User: The target is a response regulator from Betaproteobacteria.

Target sequence: MNLLFVEDDDDKAVRISEQIHKEFQTVTLVRSKSFDSALRNLVRNSKTIDGVILDMSMPNFDNSQEPPENFAGRDLLRQTKLRKIHKPTVVVTMLDLFGTPPAQLTLLELDQQLADEFAPSYLGIVYYSSAQESWKPALTDFIKKIQNYEDTDR

Starting nanobody, numbered sequentially along the chain: DVQLVESGGGSVQAGGSLRLSCAASGKTFSSYVYGWFRQAPGKEREGVAAGNADGRLTYYADSVKGRFTVSLDNAENTVYLQMNSLKPEDTALYYCAAALYFDLDDFKPSDIDYWGQGTQVTVSS

A model of the two together, with the target as the first chain:
Amino acid sequence: MNLLFVEDDDDKAVRISEQIHKEFQTVTLVRSKSFDSALRNLVRNSKTIDGVILDMSMPNFDNSQEPPENFAGRDLLRQTKLRKIHKPTVVVTMLDLFGTPPAQLTLLELDQQLADEFAPSYLGIVYYSSAQESWKPALTDFIKKIQNYEDTDR
Amino acid sequence: DVQLVESGGGSVQAGGSLRLSCAASGKTFSSYVYGWFRQAPGKEREGVAAGNADGRLTYYADSVKGRFTVSLDNAENTVYLQMNSLKPEDTALYYCAAALYFDLDDFKPSDIDYWGQGTQVTVSS
Repeated sequence: MNLLFVEDDDDKAVRISEQIHKEFQTVTLVRSKSFDSALRNLVRNSKTIDGVILDMSMPNFDNSQEPPENFAGRDLLRQTKLRKIHKPTVVVTMLDLFGTPPAQLTLLELDQQLADEFAPSYLGIVYYSSAQESWKPALTDFIKKIQNYEDTDR
Repeated sequence: DVQLVESGGGSVQAGGSLRLSCAASGKTFSSYVYGWFRQAPGKEREGVAAGNADGRLTYYADSVKGRFTVSLDNAENTVYLQMNSLKPEDTALYYCAAALYFDLDDFKPSDIDYWGQGTQVTVSS
């Protein structure tokens, strides 16, 4: 199973990759660090990518000096929907609040918005913290859902 | 802990072929992305080709497309690089490499977790 891993933070990427390889023998990770890279991979390699692990915050381009876009992951899901690229997707984020007041979203509100807009391909959201371990079993469960999604060959 | 041992290097005339092999030891062969890097004298190590265990994911540098083929043998835990139509500019020390994840857009040595010792390929005109 080949997963596109969209993550620009190297320390988070290493920890997530280690957890996935610990729990899964048959998962290969392909990494993108930007919106542009992730979209190019999904368009060019859609037949070989079976699912997506997606951060909400990422730069638009590789090696960008501008701050990451806080809703870039949502924008990627919208672009894949427009292109009819239906890949099972789990969001893994270090943020529990999104945007700025008064239009700020909680983690739960973002999860509901993504579920409403992108089901059935959007599977859910995982809160990541380097100080906590609760993301590990949560991510493992979502990857098992991706494995079962691939078996249905949509 | 993954150990990578290359073989199959040597000297060949331009237009010739070589097949490099890389024996991988470890229990998680199918979880890693495997690739080949090369380093010519006075140059930096550069990515050549990469592939994964299911064979659906491949990468080739533009300089080797159509001439080189990466493949994996899951039963033997072995990575191959078939090199055809060899040119003098292909002369380099070739390294087998394994990574927990792989950035195909920025195929660079700093993302590699395990390296082999290298095997020399020399192409004479």

Reply: All structures and effects on binding here are predictions rather than measurements, and they may be mistaken.

User: What happens with tryptophan in place of Tyr101, in the binder's CDR3?

Reply: This mutant comes out ahead in the prediction and becomes the best design so far. Tyrosine packs against the target's Leu29 and Arg31 and hydrogen-bonds to Arg31. Tryptophan gives up that bond but keeps the packing and also reaches Ala13, Val14 and Ser17. Its larger ring probably covers more of the largely nonpolar surface between helix and strand.

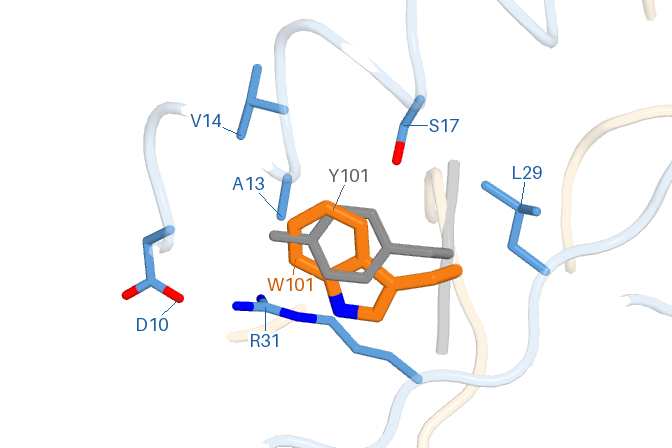
Tryptophan in place of Tyr101 near the target's Ala13, Val14, Ser17, Leu29 and Arg31, with the old side chain gray, the new one orange and target residues blue. In every panel, a dashed line is a polar contact in that particular model; the text follows the consensus of the predictions, so the two can differ.

User: With Trp101 kept, what about glutamine in place of Ser30, in CDR1?

Reply: The prediction puts it about level, so serine stays. Serine hydrogen-bonds to the backbone of the target's Gln25, whereas the longer glutamine rests against Thr26. One modest loop contact seems to replace another.

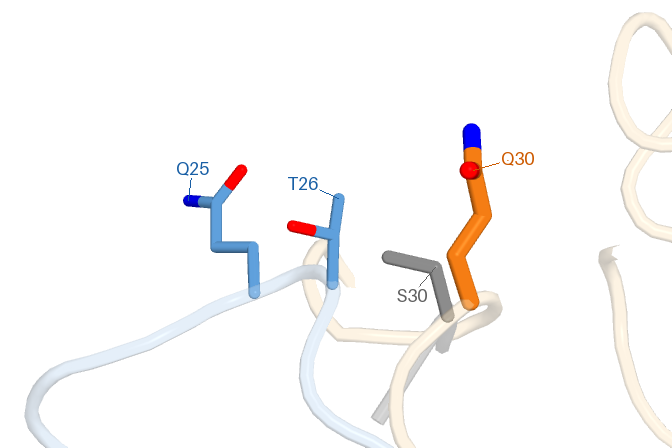
Glutamine in place of Ser30, beside the target's Gln25 and Thr26.

User: And leucine in place of Asp54 with asparagine in place of Arg56, in CDR2?

Reply: They make little difference to the prediction and are not kept. Leucine cannot make Asp54's hydrogen bond to the target's Asn2. Position 56 loses its salt bridge to the target's Asp50 and its backbone bonds to Lys47 and Thr48. However, the new asparagine bonds to Asn2, which may partly compensate.

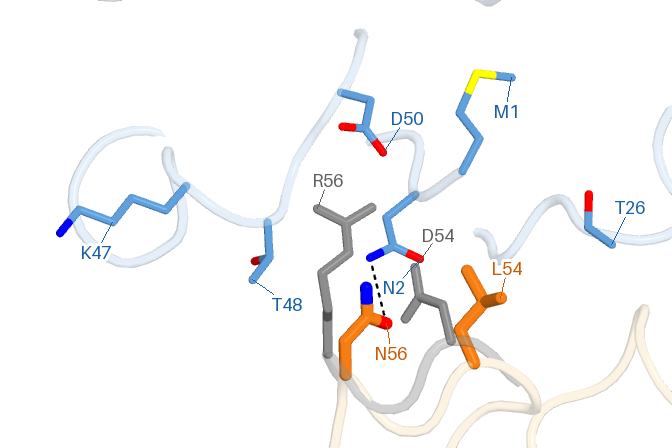
Leucine in place of Asp54 and asparagine in place of Arg56, near the target's Asn2, Lys47, Thr48 and Asp50.

User: What about leucine in place of Phe102 and tryptophan in place of Asp103, in CDR3?

Reply: This mutant is predicted to hold even, so neither edit is adopted. Either residue at 102 makes backbone-to-backbone hydrogen bonds with the target's Leu29 and Arg31, which need no aromatic ring. Tryptophan lies against the target's Arg31 and Lys33, where aspartate only grazed Arg31, but the added contact brings no clear net gain.

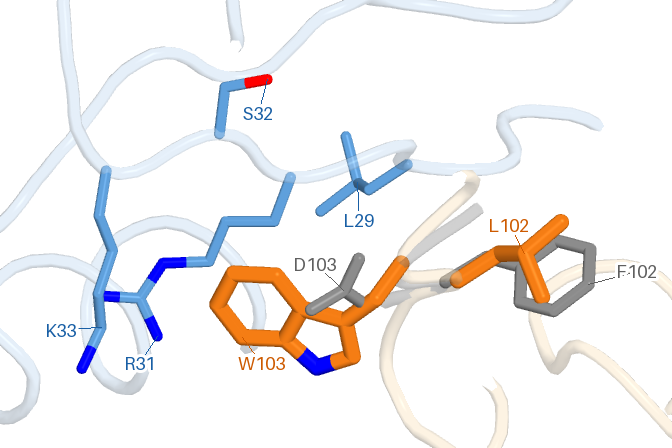
Leucine in place of Phe102 and tryptophan in place of Asp103, along the target's Leu29, Arg31 and Lys33.

User: Suppose threonine in place of Ser30 accompanies leucine in place of Phe102.

Reply: That pair comes out ahead in the prediction, and both edits carry forward. Threonine retains the hydroxyl bond to the target's Gln25 backbone, and leucine retains the backbone pairing with Leu29 and Arg31. The binder's Ser31 gains packing on Gln25, while CDR2 loses some packing. These shifts do not clearly explain the gain, and neither edit can be credited alone.

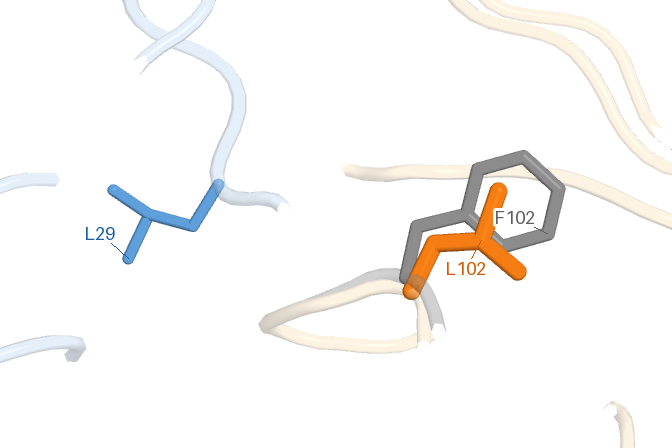
Leucine in place of Phe102, beside the target's Leu29.

User: How does serine in place of Val33, in CDR1, fare?

Reply: It falls behind in the prediction, so valine stays. Valine only brushes the target's Thr28 and Leu29, and serine only Leu29. With so little direct contact, valine may matter more for supporting the binder's loops, a job a small polar residue could do less well.

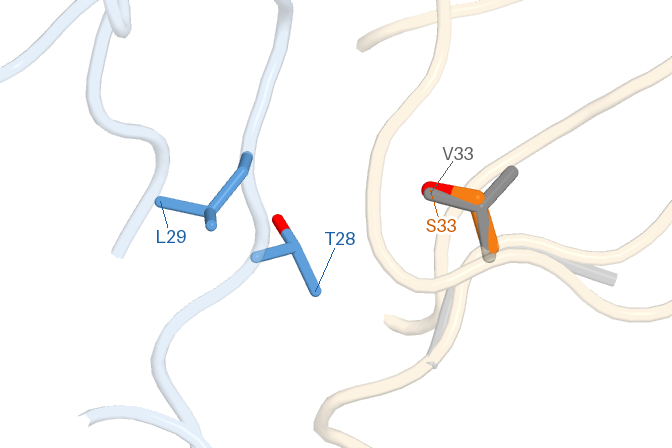
Serine in place of Val33, near the target's Thr28 and Leu29.

User: And threonine in place of Ser31, in the same loop?

Reply: The predicted result is essentially unchanged, and serine remains. Both pack against the target's His21 and Gln25. Serine's backbone bonds to those residues give way to a threonine hydrogen bond with His21, apparently an even trade.

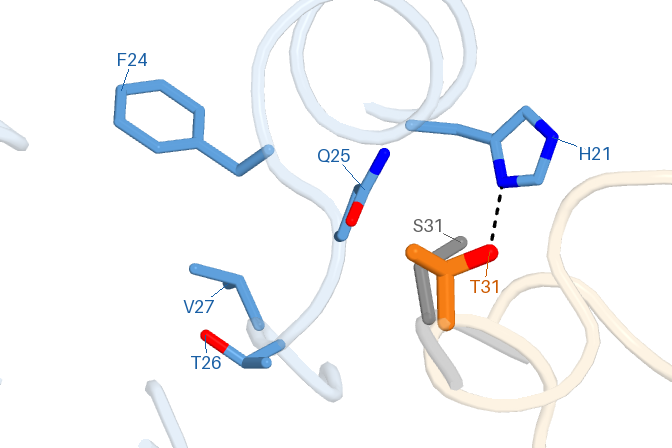
Threonine in place of Ser31, near the target's His21 and Gln25.

User: What if serine in place of Val33 comes with serine in place of Ala53, in CDR2?

Reply: This mutant comes out behind in the prediction and is set aside. Position 33 skims the target's Thr28 and Leu29 before and after, while position 53 goes from no steady contact to grazing Thr28. Since serine at 33 also trails on its own, it is the likelier cause.

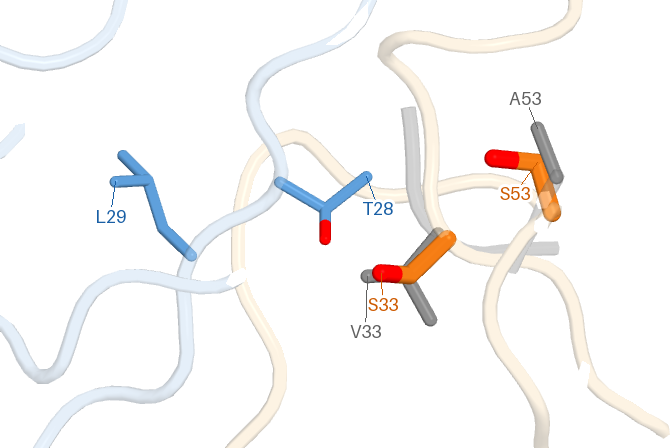
Serine in place of both Val33 and Ala53, near the target's Thr28 and Leu29.

User: What does tyrosine in place of Leu100 do in CDR3?

Reply: It ties in the prediction, so leucine stays. Leucine packs on Ser17 and His21 of the target's helix, and tyrosine adds Glu18. The site seems to have room for a ring without rewarding it.

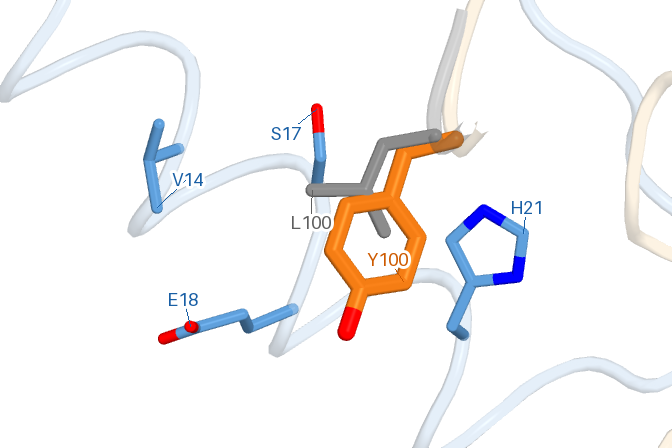
Tyrosine in place of Leu100, against the target's Ser17, Glu18 and His21.

User: How about arginine in place of Tyr34, in CDR1, with serine in place of Ala53?

Reply: Together they come out ahead in the prediction, and both join the best design so far. Neither position touches the target steadily, before or after. Elsewhere, the binder's Ser31 trades a backbone bond to the target's His21 for one to Thr28, Leu100 gains packing on Glu18, and Thr30 loses its bond to Gln25. The loops may be settling differently, but the contacts do not reveal the cause or which edit matters.

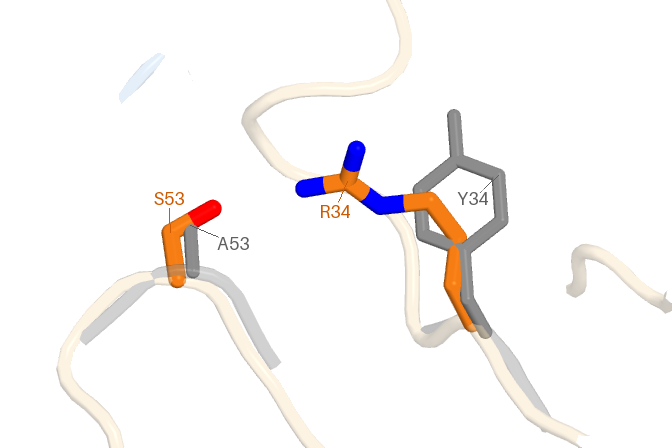
Arginine in place of Tyr34 and serine in place of Ala53, with no target residue close enough to show.

User: What about alanine in place of both Thr30 and Arg56?

Reply: The prediction has this mutant behind, so both edits are dropped. Position 30 hardly meets the target's Gln25 either way. Alanine at 56 loses the salt bridge to the target's Asp50 and the bonds to Lys47 and Thr48, and the binder's Asp54 lets go of Asn2. Unlike the earlier asparagine, alanine offers no replacement bond, which may explain the decline, though the edits are not separated.

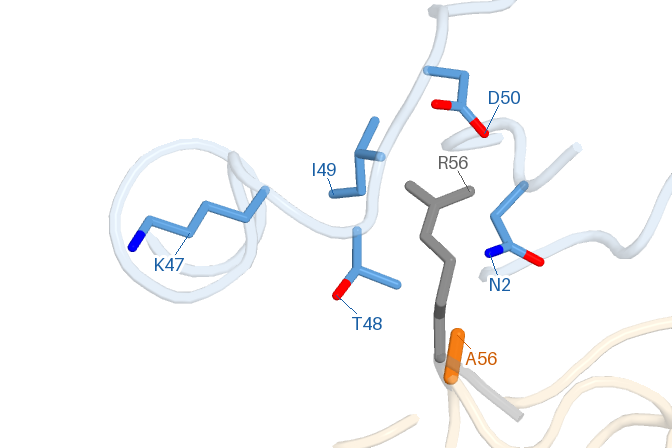
Alanine in place of Arg56, near the target's Asn2, Lys47, Thr48 and Asp50.

User: And serine in place of Tyr32, in CDR1, with glutamine in place of Asp105, in CDR3?

Reply: They come out far behind in the prediction and are discarded. Tyrosine packs on the target's His21. Serine instead hydrogen-bonds to His21 and the Leu29 backbone, while the binder's Ser31 loses its hold on His21 and Gln25. Glutamine removes a like-charge approach to the target's Asp62, but also the salt bridge with Arg40. Losing the ring, the salt bridge or both could be responsible.

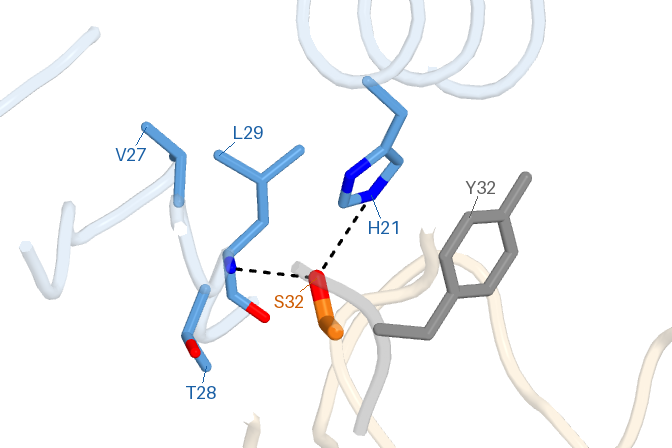
Serine in place of Tyr32, near the target's His21, Thr28 and Leu29.

User: What happens with proline in place of Trp101?

Reply: The mutant lands far behind in the prediction, and tryptophan stays. No reliable bound arrangement emerges, so its contacts are unknown. Proline is too small to span the target's Ala13, Val14, Ser17, Leu29 and Arg31 as tryptophan does, and its rigid backbone might disturb the pairing made by the binder's Leu102.

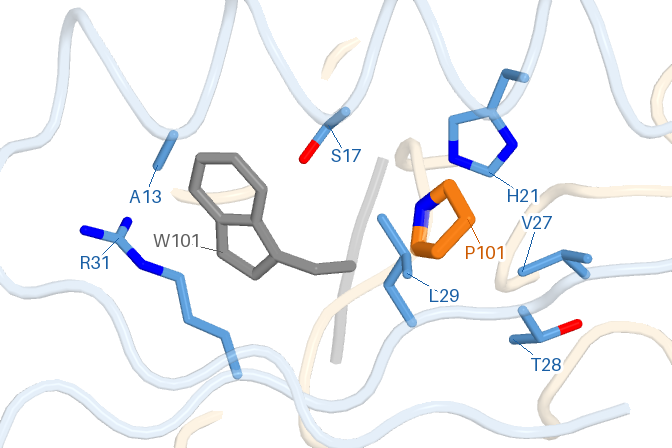
Proline in place of Trp101, overlaid on the earlier design's pose near the target's Ala13, Ser17, Leu29 and Arg31.

User: How does glycine in place of Ser31 compare?

Reply: It comes out level in the prediction and is not taken up. Serine's hydrogen bond to the target's His21 and its packing on Gln25 disappear, but the backbone bonds to Gln25 and Thr28 persist. The side chain here appears dispensable.

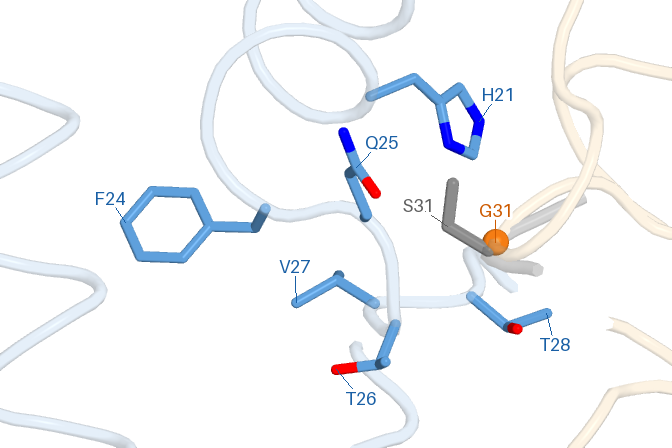
Glycine in place of Ser31, near the target's His21, Gln25 and Thr28.

User: What about serine in place of Leu100 and glutamine in place of Trp101?

Reply: The prediction leaves this pair far behind, and neither is kept. Serine holds on to the target's His21 but loses leucine's packing on Val14, Ser17 and Glu18. Glutamine loses Val14 too, though it hydrogen-bonds to the target's Arg31 and Ala13 backbone. Polar bonds seem a poor substitute for nonpolar bulk here, although each edit's share is unknown.

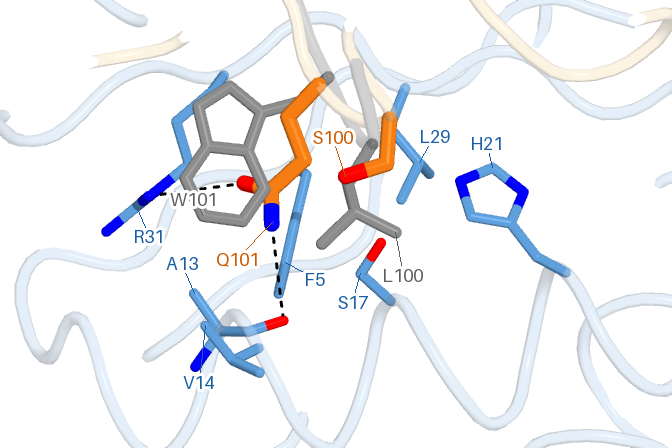
Serine in place of Leu100 and glutamine in place of Trp101, near the target's Ala13, Val14, Ser17, His21 and Arg31.

User: And tyrosine in place of Trp101 with tryptophan in place of Leu102?

Reply: This mutant also comes out far behind in the prediction. Tyrosine regains the hydrogen bond to the target's Arg31 but misses Val14, while position 102 keeps its backbone pairing with Leu29 and Arg31. Tyrosine already trailed tryptophan at 101, so it probably contributes. Bulk at 102 may add to the loss, though the contacts do not show how.

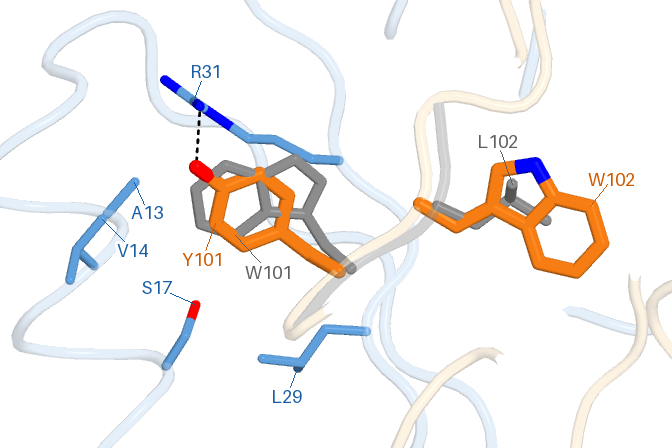
Tyrosine in place of Trp101 and tryptophan in place of Leu102, near the target's Ala13, Val14, Ser17, Leu29 and Arg31.

User: Which design is best overall, and what does this target want?

Reply: The best design carries Thr30, Arg34, Ser53, Trp101 and Leu102. It comes out far ahead of the start in the prediction, with a confidently modelled interface.

Its sequence: DVQLVESGGGSVQAGGSLRLSCAASGKTFTSYVRGWFRQAPGKEREGVAAGNSDGRLTYYADSVKGRFTVSLDNAENTVYLQMNSLKPEDTALYYCAAALWLDLDDFKPSDIDYWGQGTQVTVSS

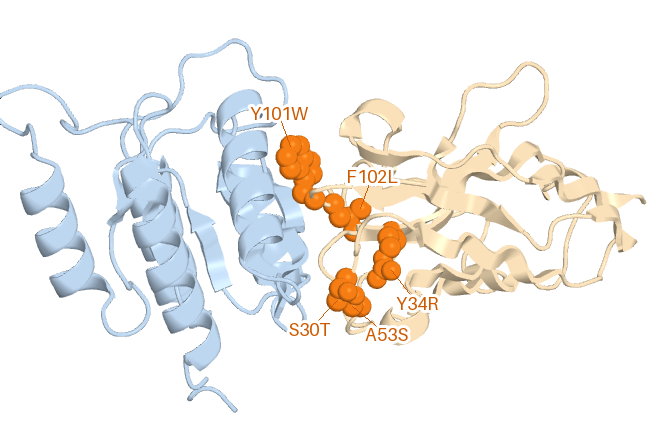
The final complex, with the target pale blue, the binder pale orange and side chains that differ from the start as orange spheres.

The predictions favor an interface centered on CDR3: tryptophan at 101 bridging the target's Ala13, Val14 and Ser17 to Leu29 and Arg31, leucine or tyrosine at 100 against the helix, and leucine at 102 pairing through its backbone with the strand. CDR1 positions 30 and 31 tolerate several side chains.

Less certainly, since these edits come in pairs, they favor the binder's Tyr32 against the target's His21, an acid at 105 facing Arg40, hydrogen-bonding groups in CDR2 near Asn2 and Asp50, and Arg34 with Ser53. They argue against proline or a return to tyrosine at 101, serine at 33, and replacing the bulk at both 100 and 101 with smaller polar side chains.